# Antibody swaps against a Sphingomonas RelE/ParE toxin

The target was a type II toxin-antitoxin system RelE/ParE family toxin from Sphingomonas: MHTVIETNAYLRAAKLAGVDDDERSAIVDLIAENPEAGDIMPGCGGARKLRVAREGGGKSGGYRVVTYFAGEAFPVFLLTVFPKNVKTNLTKDEQNTFAGACKRLTDGLGGR

The starting antibody Fv, numbered sequentially along each chain, was: VH: EVQLVESGGDLVKPGGSLRLSCVASGFKLNSGEMSWVRQIPEKRLEWVATILAIDNKTYYVDAVKGRFTISRDNAKNTLYLQMNSLRAEDTAIYYCTREAADSDVILYWGQGTLVTVSS VL: EIVMTQTHKFMSTSVGDRVNITCKASQDVGDDLAWYQQKPGQAPKLLIYWNDHLETGVPSRFSGSGSGTDFTFTISSLEPEDVAVYYCQQDYDDDTFGGGTKLEIK

Predicted starting complex, target first:
Amino acid sequence: MHTVIETNAYLRAAKLAGVDDDERSAIVDLIAENPEAGDIMPGCGGARKLRVAREGGGKSGGYRVVTYFAGEAFPVFLLTVFPKNVKTNLTKDEQNTFAGACKRLTDGLGGR
Amino acid sequence: EVQLVESGGDLVKPGGSLRLSCVASGFKLNSGEMSWVRQIPEKRLEWVATILAIDNKTYYVDAVKGRFTISRDNAKNTLYLQMNSLRAEDTAIYYCTREAADSDVILYWGQGTLVTVSS
Amino acid sequence: EIVMTQTHKFMSTSVGDRVNITCKASQDVGDDLAWYQQKPGQAPKLLIYWNDHLETGVPSRFSGSGSGTDFTFTISSLEPEDVAVYYCQQDYDDDTFGGGTKLEIK
């Protein structure tokens, strides 16, 4: 089991998306078991996006969780979350925001 | 580079079984969701089944529920579709597919493998 | 299930002309619509996602517009290599595809 850190931005996004406490715990557990889950988002500094099923939802009703995992020596960071049908675009500005966030996390974590 | 290569399509009689395989390269199969999409020759495309990257949850179109099973072998980086109780209407080209990370839209398609169900 | 309807199964148009292919959803799908091109003997190729976003490497003569239930795929100036079948697909719920529009040159 890997350490998972829910960032303040993630917690705010989870509230806006309607992610309840049981769903938050389930997401943490799933990512702790597989910290490298999800595809690398181009231009986002190594952040990944993965689909997590929603209770009672079909194939399309799940959440999209954005994570950052620098390596085995580091925790996995949850950066944001959104339901599929609400978020229509990931703009260049949003990509740059994630890239900047990932760089700050890497710089702040390192014995570098 | 991402590649998806399907195999296992064949001619079978109604009620028969087939197992389709899709070997992936250029990415880890368990990093994103994978799907099978079929195309009835010269006709429409139909989503068939999906397996999620985490937790292994599976989804099926109603027409194949109880007959088809999607699965994967992460060690072989291979996706499977087990097709049982085949019917004439299952005749199609079956594509292995994967979504783009940033859009959640199908970006990667294999070449397809033909399944023909006929007496 | 969300039914996607492409009213015209065939379209015949001259090289250099503008082409509009329509797609109608049986319910509101927001902007969760994709367009695919399929040439004979090939798998479908993604051209446009989220209604109006061009996939990388797709020529700028292709575009998408509309929202909700009514969507249009446009080729601003038809080129010979654009002869193909075009499919819309909603990604709002379980994926469903339109029946396709085969584009031919007059």

All structures and outcomes here were computed, not measured.

Candidate 1 had tyrosine in place of VH Ile54, which touched target Leu30 and Leu50, and threonine in place of VL Tyr92, which touched target Asn85. The variant was predicted to bind about the same, so the start remained the running best. The new tyrosine kept target Leu30 but traded Leu50 for Asn34 and Ala37, perhaps an even exchange, while the threonine only grazed the target.

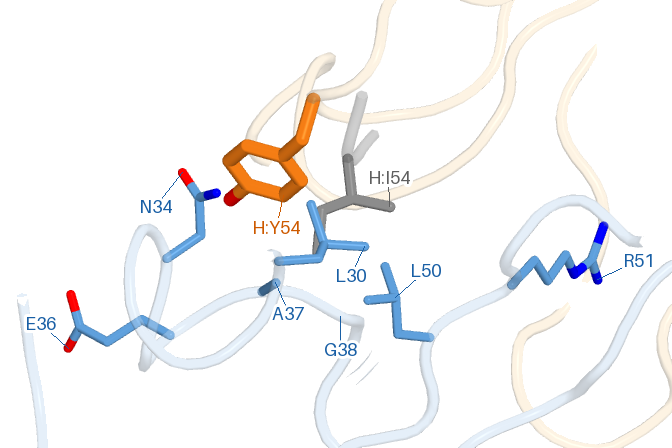
Tyrosine (orange) in place of VH Ile54 (gray), with target residues (blue) including Leu30, Asn34, Ala37 and Leu50. Dashes in these pictures mark polar contacts in a single prediction; the text goes by what most predictions agree on, which may be fewer bonds.

Candidate 2 put asparagine in place of VH Ser31, which hydrogen-bonded to target Gly38 and Asp39, and histidine in place of VH Gly32, which brushed Asp39. This binder was expected to bind more avidly and became the running best. The asparagine kept the backbone bond to target Gly38, bonded to Asn34 and lay against Glu36 and Ala37, while the histidine took over bonding to Asp39. Together they probably gripped this target loop more fully.

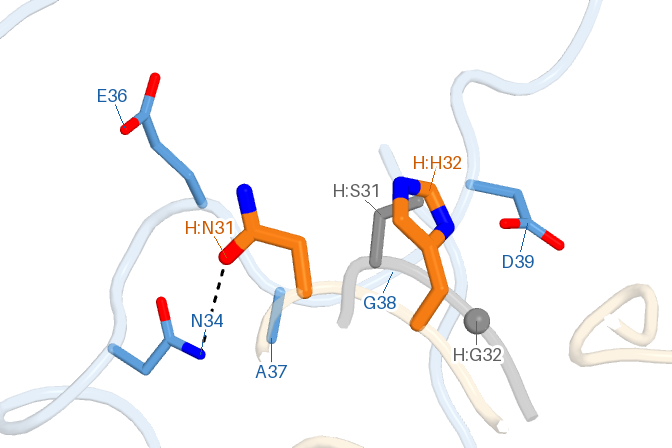
Asparagine and histidine in place of VH Ser31 and Gly32, with target Asn34 and Glu36 through Asp39.

Candidate 3 carried aspartate in place of VH Asn31, which held that loop, and isoleucine in place of VH Asp102, which formed a salt bridge with target Lys49. The swaps made predicted binding weaker and were dropped. The aspartate lost target Asn34 and Glu36, possibly because an acid suited this acidic loop poorly. The isoleucine touched target Pro42 and bonded to Lys49 through backbone, leaving the salt bridge to VH Asp104.

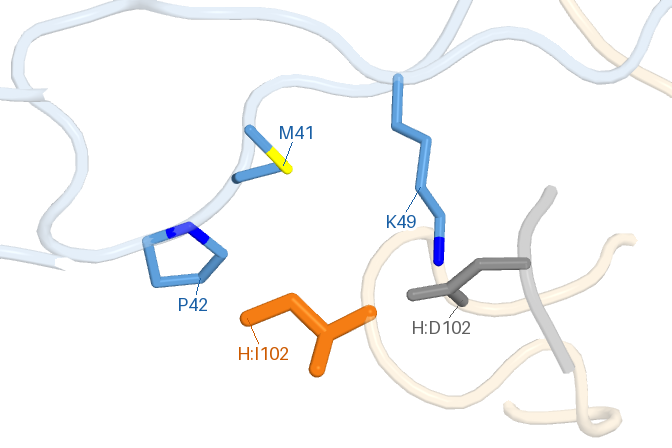
Isoleucine in place of VH Asp102, the old binder overlaid on the new pose, with target Met41, Pro42 and Lys49.

Candidate 4 had tryptophan in place of VH Thr50, glutamine in place of VH Tyr59 and asparagine in place of VH Ala101. The threonine had touched target Lys59, the tyrosine Gly58 and Lys59, and the alanine had made a backbone bond to Asp39. The change hurt modelled binding and was discarded. The tryptophan met target Gly58 and Lys59, the glutamine bonded to Lys59's backbone, and the asparagine merely rested on Asp39. Losing the alanine's bond and the VH Asp102 salt bridge may have outweighed these contacts.

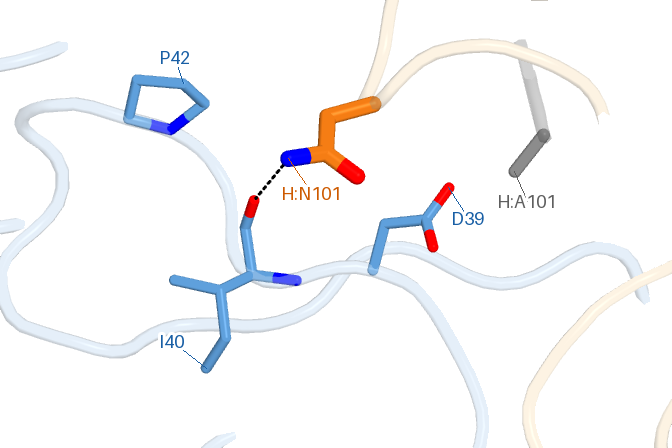
Asparagine in place of VH Ala101, the old binder overlaid on the new pose, with target Asp39, Ile40 and Pro42.

Candidate 5 put tyrosine in place of VH Glu33, a salt-bridge partner of target Arg51, and methionine in place of VH Ile54, which touched target Leu30, Ile31 and Leu50. The prediction for this variant was worse binding, and it was set aside. The methionine reached target Leu30, Asn34, Ala37 and Leu50. The tyrosine still lay against target Arg51 but could not pair with its charge, a likely cost.

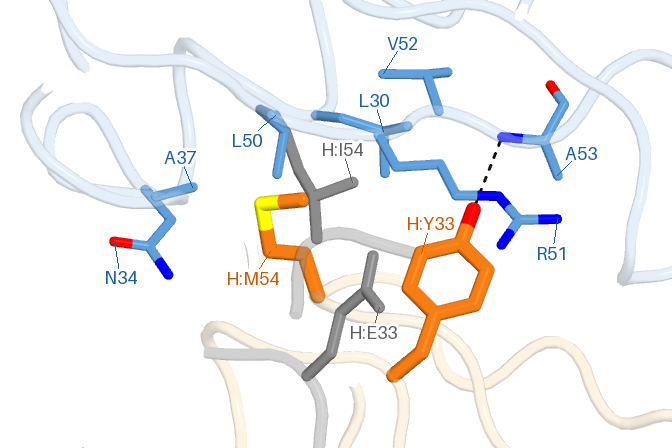
Methionine and tyrosine in place of VH Ile54 and Glu33, with target Leu30, Leu50 and Arg51.

Candidate 6 had glutamate in place of VH Ala100, which grazed target Asp39, and serine in place of VL Asp91, which made a backbone bond to target Lys84. The binder was expected to bind more avidly than the running best, and both swaps were carried forward. The glutamate sat near the like charge of target Asp39, and the serine had no consistent contact, so the contacts did not explain the gain.

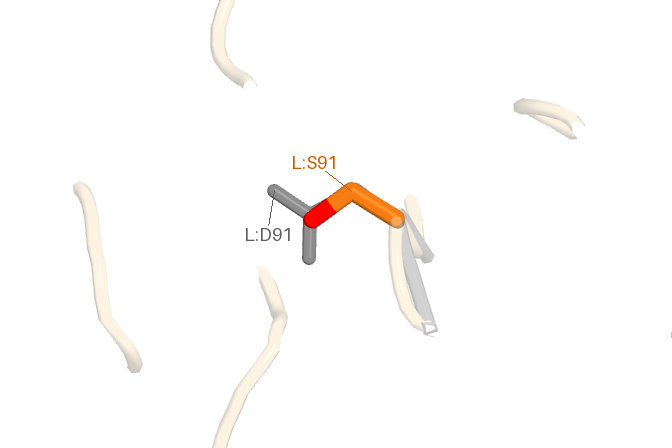
Serine in place of VL Asp91, with no target residue near enough to draw.

Candidate 7 carried glutamine in place of VH Glu33, which paired with target Arg51, and lysine in place of VH Arg98, which scarcely reached target Asp39. The swaps weakened computed binding and were not kept. The lysine gained a salt bridge to target Asp39, while the glutamine touched Arg51 without one. Since glutamine resembles glutamate in shape, the missing charge seemed the likelier cause.

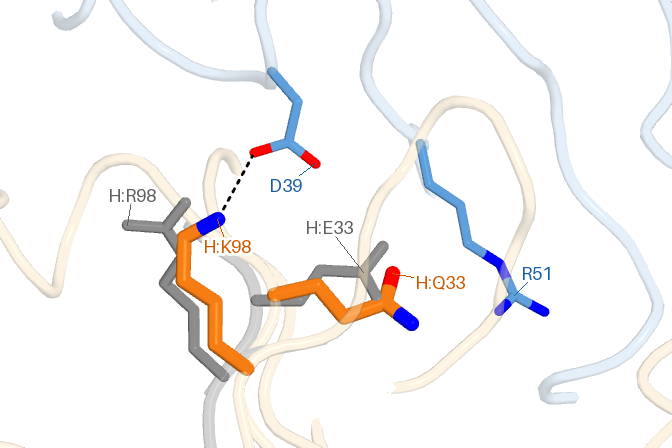
Glutamine and lysine in place of VH Glu33 and Arg98, with target Asp39 and Arg51.

Candidate 8 put tryptophan in place of VH Ile54, then against target Leu30, Ile31, Ala37 and Leu50, and lysine in place of VL Trp50, which skimmed target Thr88 and Asn89. The change hurt predicted binding and was dropped. The lysine skimmed the same pair, but the new tryptophan kept only target Leu30 and otherwise met Glu33 and Asn34. Reduced hydrophobic contact may have mattered, although tyrosine had been tolerated here and the lysine could have contributed.

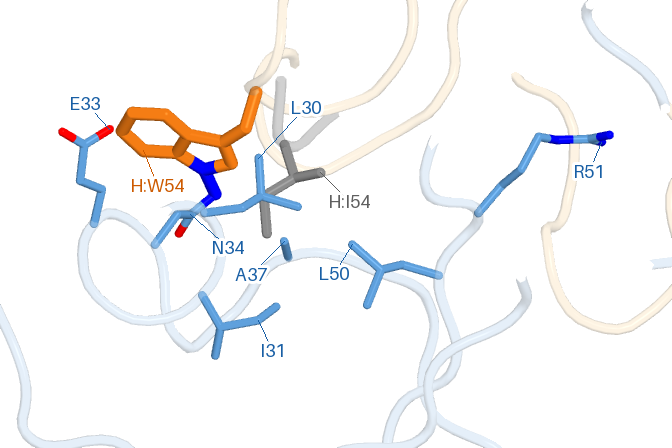
Tryptophan in place of VH Ile54, with target Leu30, Ile31, Glu33, Asn34 and Leu50.

Candidate 9 had valine in place of VH Ile54, on that same hydrophobic patch, and glutamine in place of VL Asp31, which had no lasting target contact. This variant was modelled to bind about the same, leaving the running best unchanged. The valine retained target Leu30 and Leu50, apparently enough of the patch, and the glutamine only brushed target Thr88.

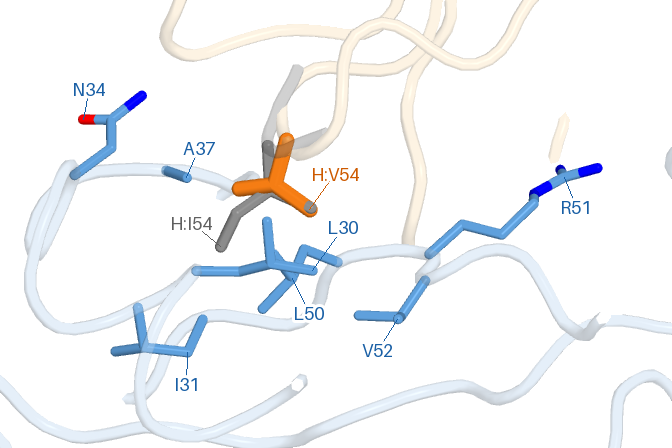
Valine in place of VH Ile54, with target Leu30, Ile31, Ala37 and Leu50.

Candidate 10 carried glutamine in place of VH Asp104, which formed salt bridges with target Arg51 and Arg64, and tryptophan in place of VL Tyr92, which grazed target Ser60. The binder was expected to bind less avidly than the running best and was discarded. The tryptophan made only glancing contacts. The glutamine hydrogen-bonded to target Arg51, Ser60 and Arg64, but neutral bonds were probably a poor substitute for an acid beside two arginines.

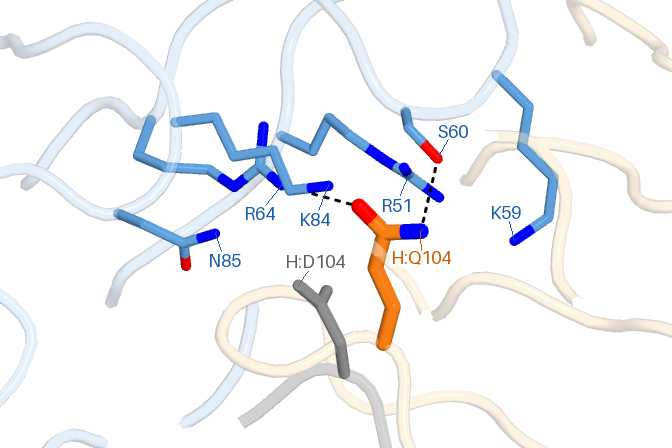
Glutamine in place of VH Asp104, with target Arg51, Ser60, Arg64 and Lys84.

Candidate 11 put isoleucine in place of VH Glu100, which sat near target Asp39, and threonine in place of VL Asp95, which formed a salt bridge with target Lys59. The swaps left predicted binding much the same and were not adopted. The isoleucine rested on target Asp39, while the threonine hardly reached Lys59. Relief from repulsion may have offset the lost bridge, or neither mattered much.

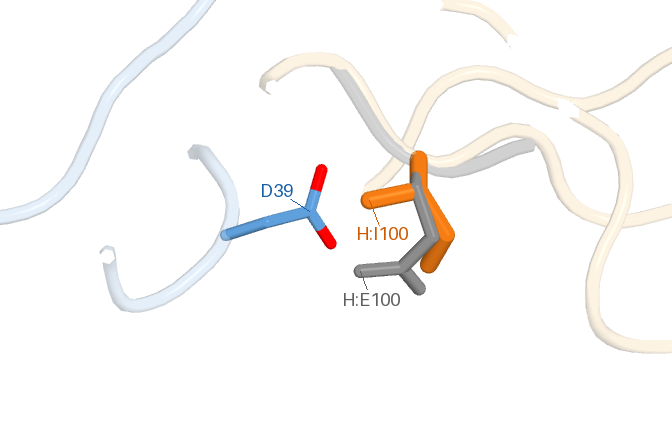
Isoleucine in place of VH Glu100, with target Asp39.

Candidate 12 had arginine in place of VH Glu33 and glutamate in place of VH Asp104. Both old residues had paired with target Arg51, and the aspartate also with Arg64. The change hurt predicted binding severely and was rejected. No reliable pose emerged, so the new contacts were unknown. A positive charge facing target Arg51 was a plausible cause, though the longer acid may also have fitted badly.

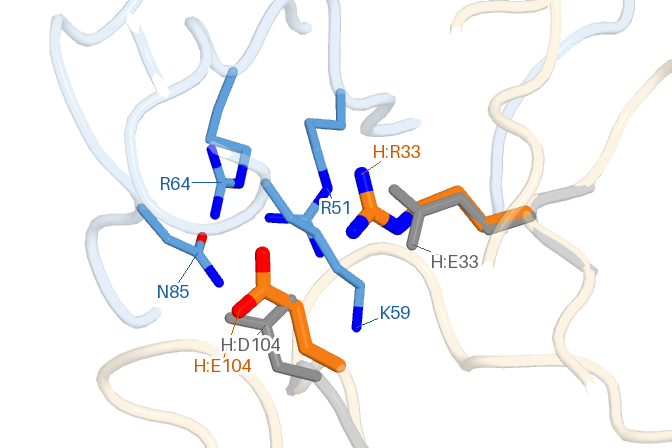
Glutamate and arginine in place of VH Asp104 and Glu33, overlaid on the earlier design's pose, with target Arg51, Lys59 and Arg64.

Candidate 13 carried leucine in place of VH Ala53, which lightly touched target Asn34 and Ala37, and glutamate in place of VH Asp102, which paired with target Lys49. The variant was predicted to bind worse and was dropped. The leucine reached target Leu30 and Leu50, and the glutamate kept the bridge while adding target Met41 and Pro42. However, VH Asn31 lost its bond to target Asn34 and VH Asp55 left target Leu30, suggesting that the added bulk displaced neighbours.

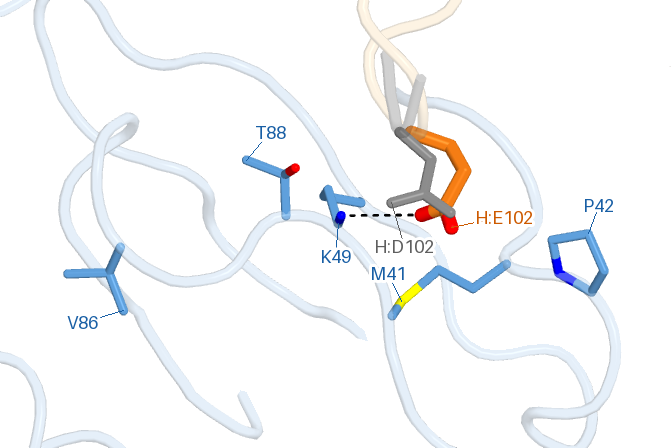
Glutamate in place of VH Asp102, with target Met41, Pro42 and Lys49.

Candidate 14 put tryptophan in place of VH Leu52, which touched target Arg51 and Ala53, and tyrosine in place of VH Asp104, the partner of target Arg51 and Arg64. This binder was expected to bind less avidly, so the running best stood. The tryptophan added target Val52 and Lys59, and the tyrosine lay against target Arg51, Ser60 and Lys84. The extra surface probably could not repay the aspartate's lost salt bridges, even though VH Glu99 now paired with target Arg51.

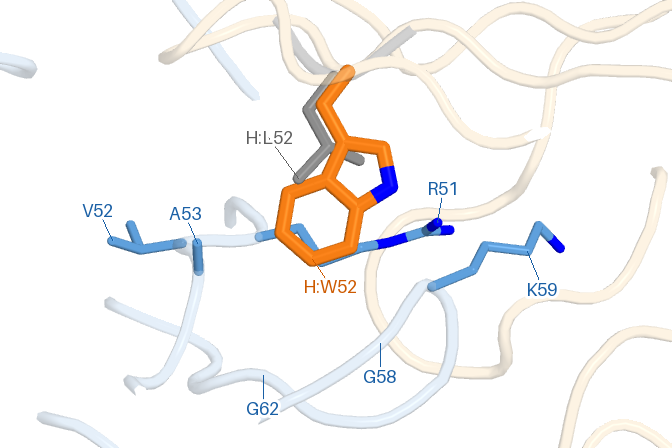
Tryptophan in place of VH Leu52, with target Arg51, Val52, Ala53 and Lys59.

Candidate 15 had glutamate in place of VH Tyr59, which lay on target Gly58 and Lys59, and lysine in place of VH Ala101, which made a backbone bond to target Asp39. The swaps made modelled binding weaker and were discarded. The lysine kept that bond and the glutamate paired with target Arg51, but VH Asp104 lost its own bridge to that arginine. With VH Thr50 also leaving target Lys59, the binder seemingly gave up packing merely to exchange one bridge for another.

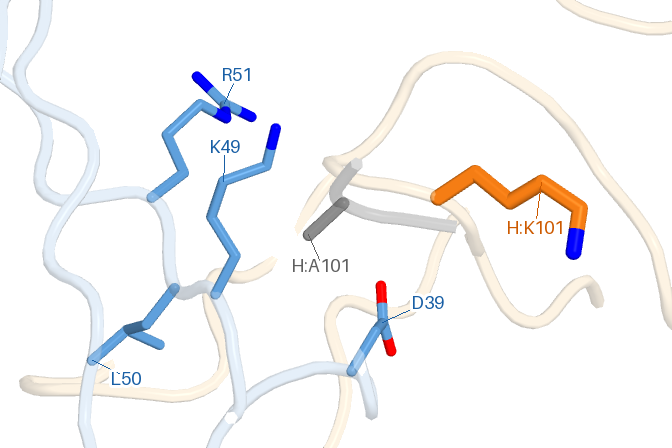
Lysine in place of VH Ala101, with target Asp39, Lys49, Leu50 and Arg51.

Candidate 16 carried arginine in place of VH Asn30, aspartate in place of VH Glu33 and phenylalanine in place of VH Leu52. The old residues had, respectively, made a backbone bond to target Asn34, paired with Arg51, and touched Arg51 and Ala53. The change helped predicted binding and became the running best. The arginine added a bond to the backbone of target Glu33, the aspartate preserved the salt bridge, and the phenylalanine extended onto target Val52 and Lys59. VH Glu99 also paired with target Arg51. Broader contact with the acids retained probably helped, though no swap could be credited alone.

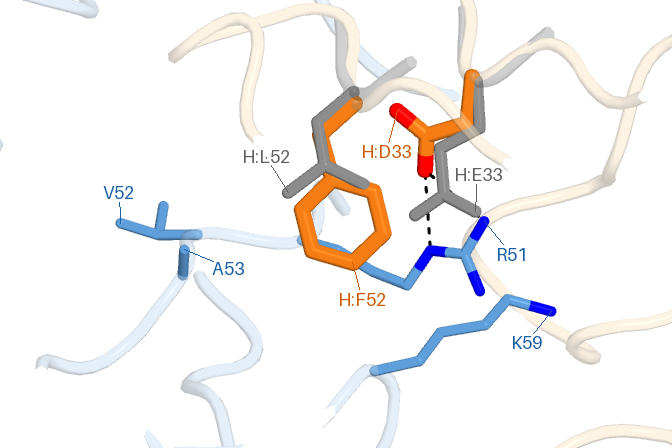
Phenylalanine and aspartate in place of VH Leu52 and Glu33, with target Arg51, Val52, Ala53 and Lys59.

Candidate 17 put aspartate in place of VH Glu99, glutamine in place of VL Ser91 and glutamate in place of VL Tyr92. The VH residue had bridged target Arg51 and Lys59, and the VL pair had made backbone bonds to target Lys84 and Ser60, respectively. The forecast for this variant was worse binding, and it was not kept. The glutamine preserved its bond, but the new glutamate did not, and the shorter aspartate bridged only target Arg51. VH Arg98 also lost its bridge to target Asp39, so weaker charge pairing was a likely contributor.

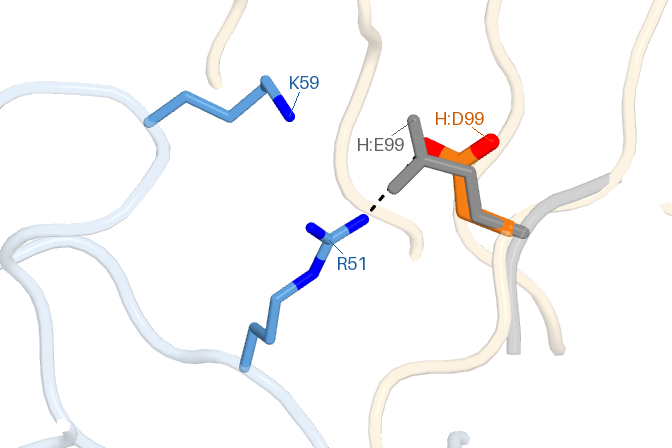
Aspartate in place of VH Glu99, with target Arg51 and Lys59.

The overall best was candidate 16, which inherited the swaps of candidates 2 and 6 and was predicted to bind far better than the start: VH: EVQLVESGGDLVKPGGSLRLSCVASGFKLRNHDMSWVRQIPEKRLEWVATIFAIDNKTYYVDAVKGRFTISRDNAKNTLYLQMNSLRAEDTAIYYCTREEADSDVILYWGQGTLVTVSS VL: EIVMTQTHKFMSTSVGDRVNITCKASQDVGDDLAWYQQKPGQAPKLLIYWNDHLETGVPSRFSGSGSGTDFTFTISSLEPEDVAVYYCQQSYDDDTFGGGTKLEIK

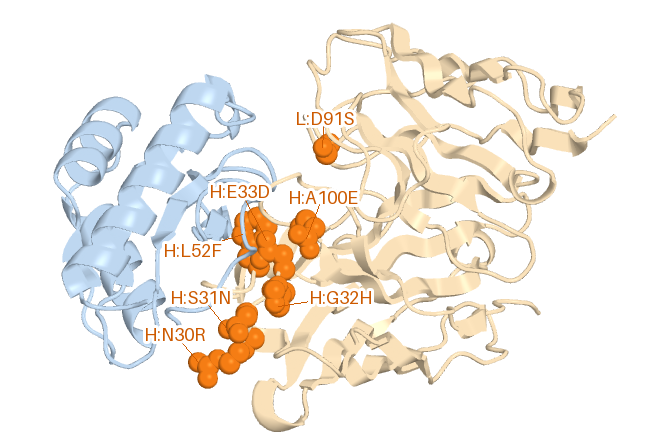
The whole final complex, with the target pale blue, the binder pale orange and side chains differing from the start as orange spheres.

The predictions favored acids facing the target's basic residues: VH 33, 99 and 104 around target Arg51, with VH 99 also reaching Lys59 and VH 104 reaching Arg64 and Lys84, and VH 102 beside target Lys49. Along the target stretch from Glu33 to Asp39, they favored hydrogen-bonding side chains, namely arginine, asparagine and histidine at VH 30 to 32. For packing, they favored phenylalanine at VH 52 over target Arg51 to Ala53, isoleucine at VH 54 on target Leu30 and Leu50, with valine or tyrosine tolerated, and tyrosine at VH 59 against target Gly58 and Lys59.

They most consistently disfavored candidates that removed or reversed the charge at VH 33 or removed it at VH 104. Candidates that enlarged VH Ala53 or Ala101, or replaced VH Tyr59, also fared worse despite new contacts. Because swaps always came in groups, each of these single-position preferences remained an inference.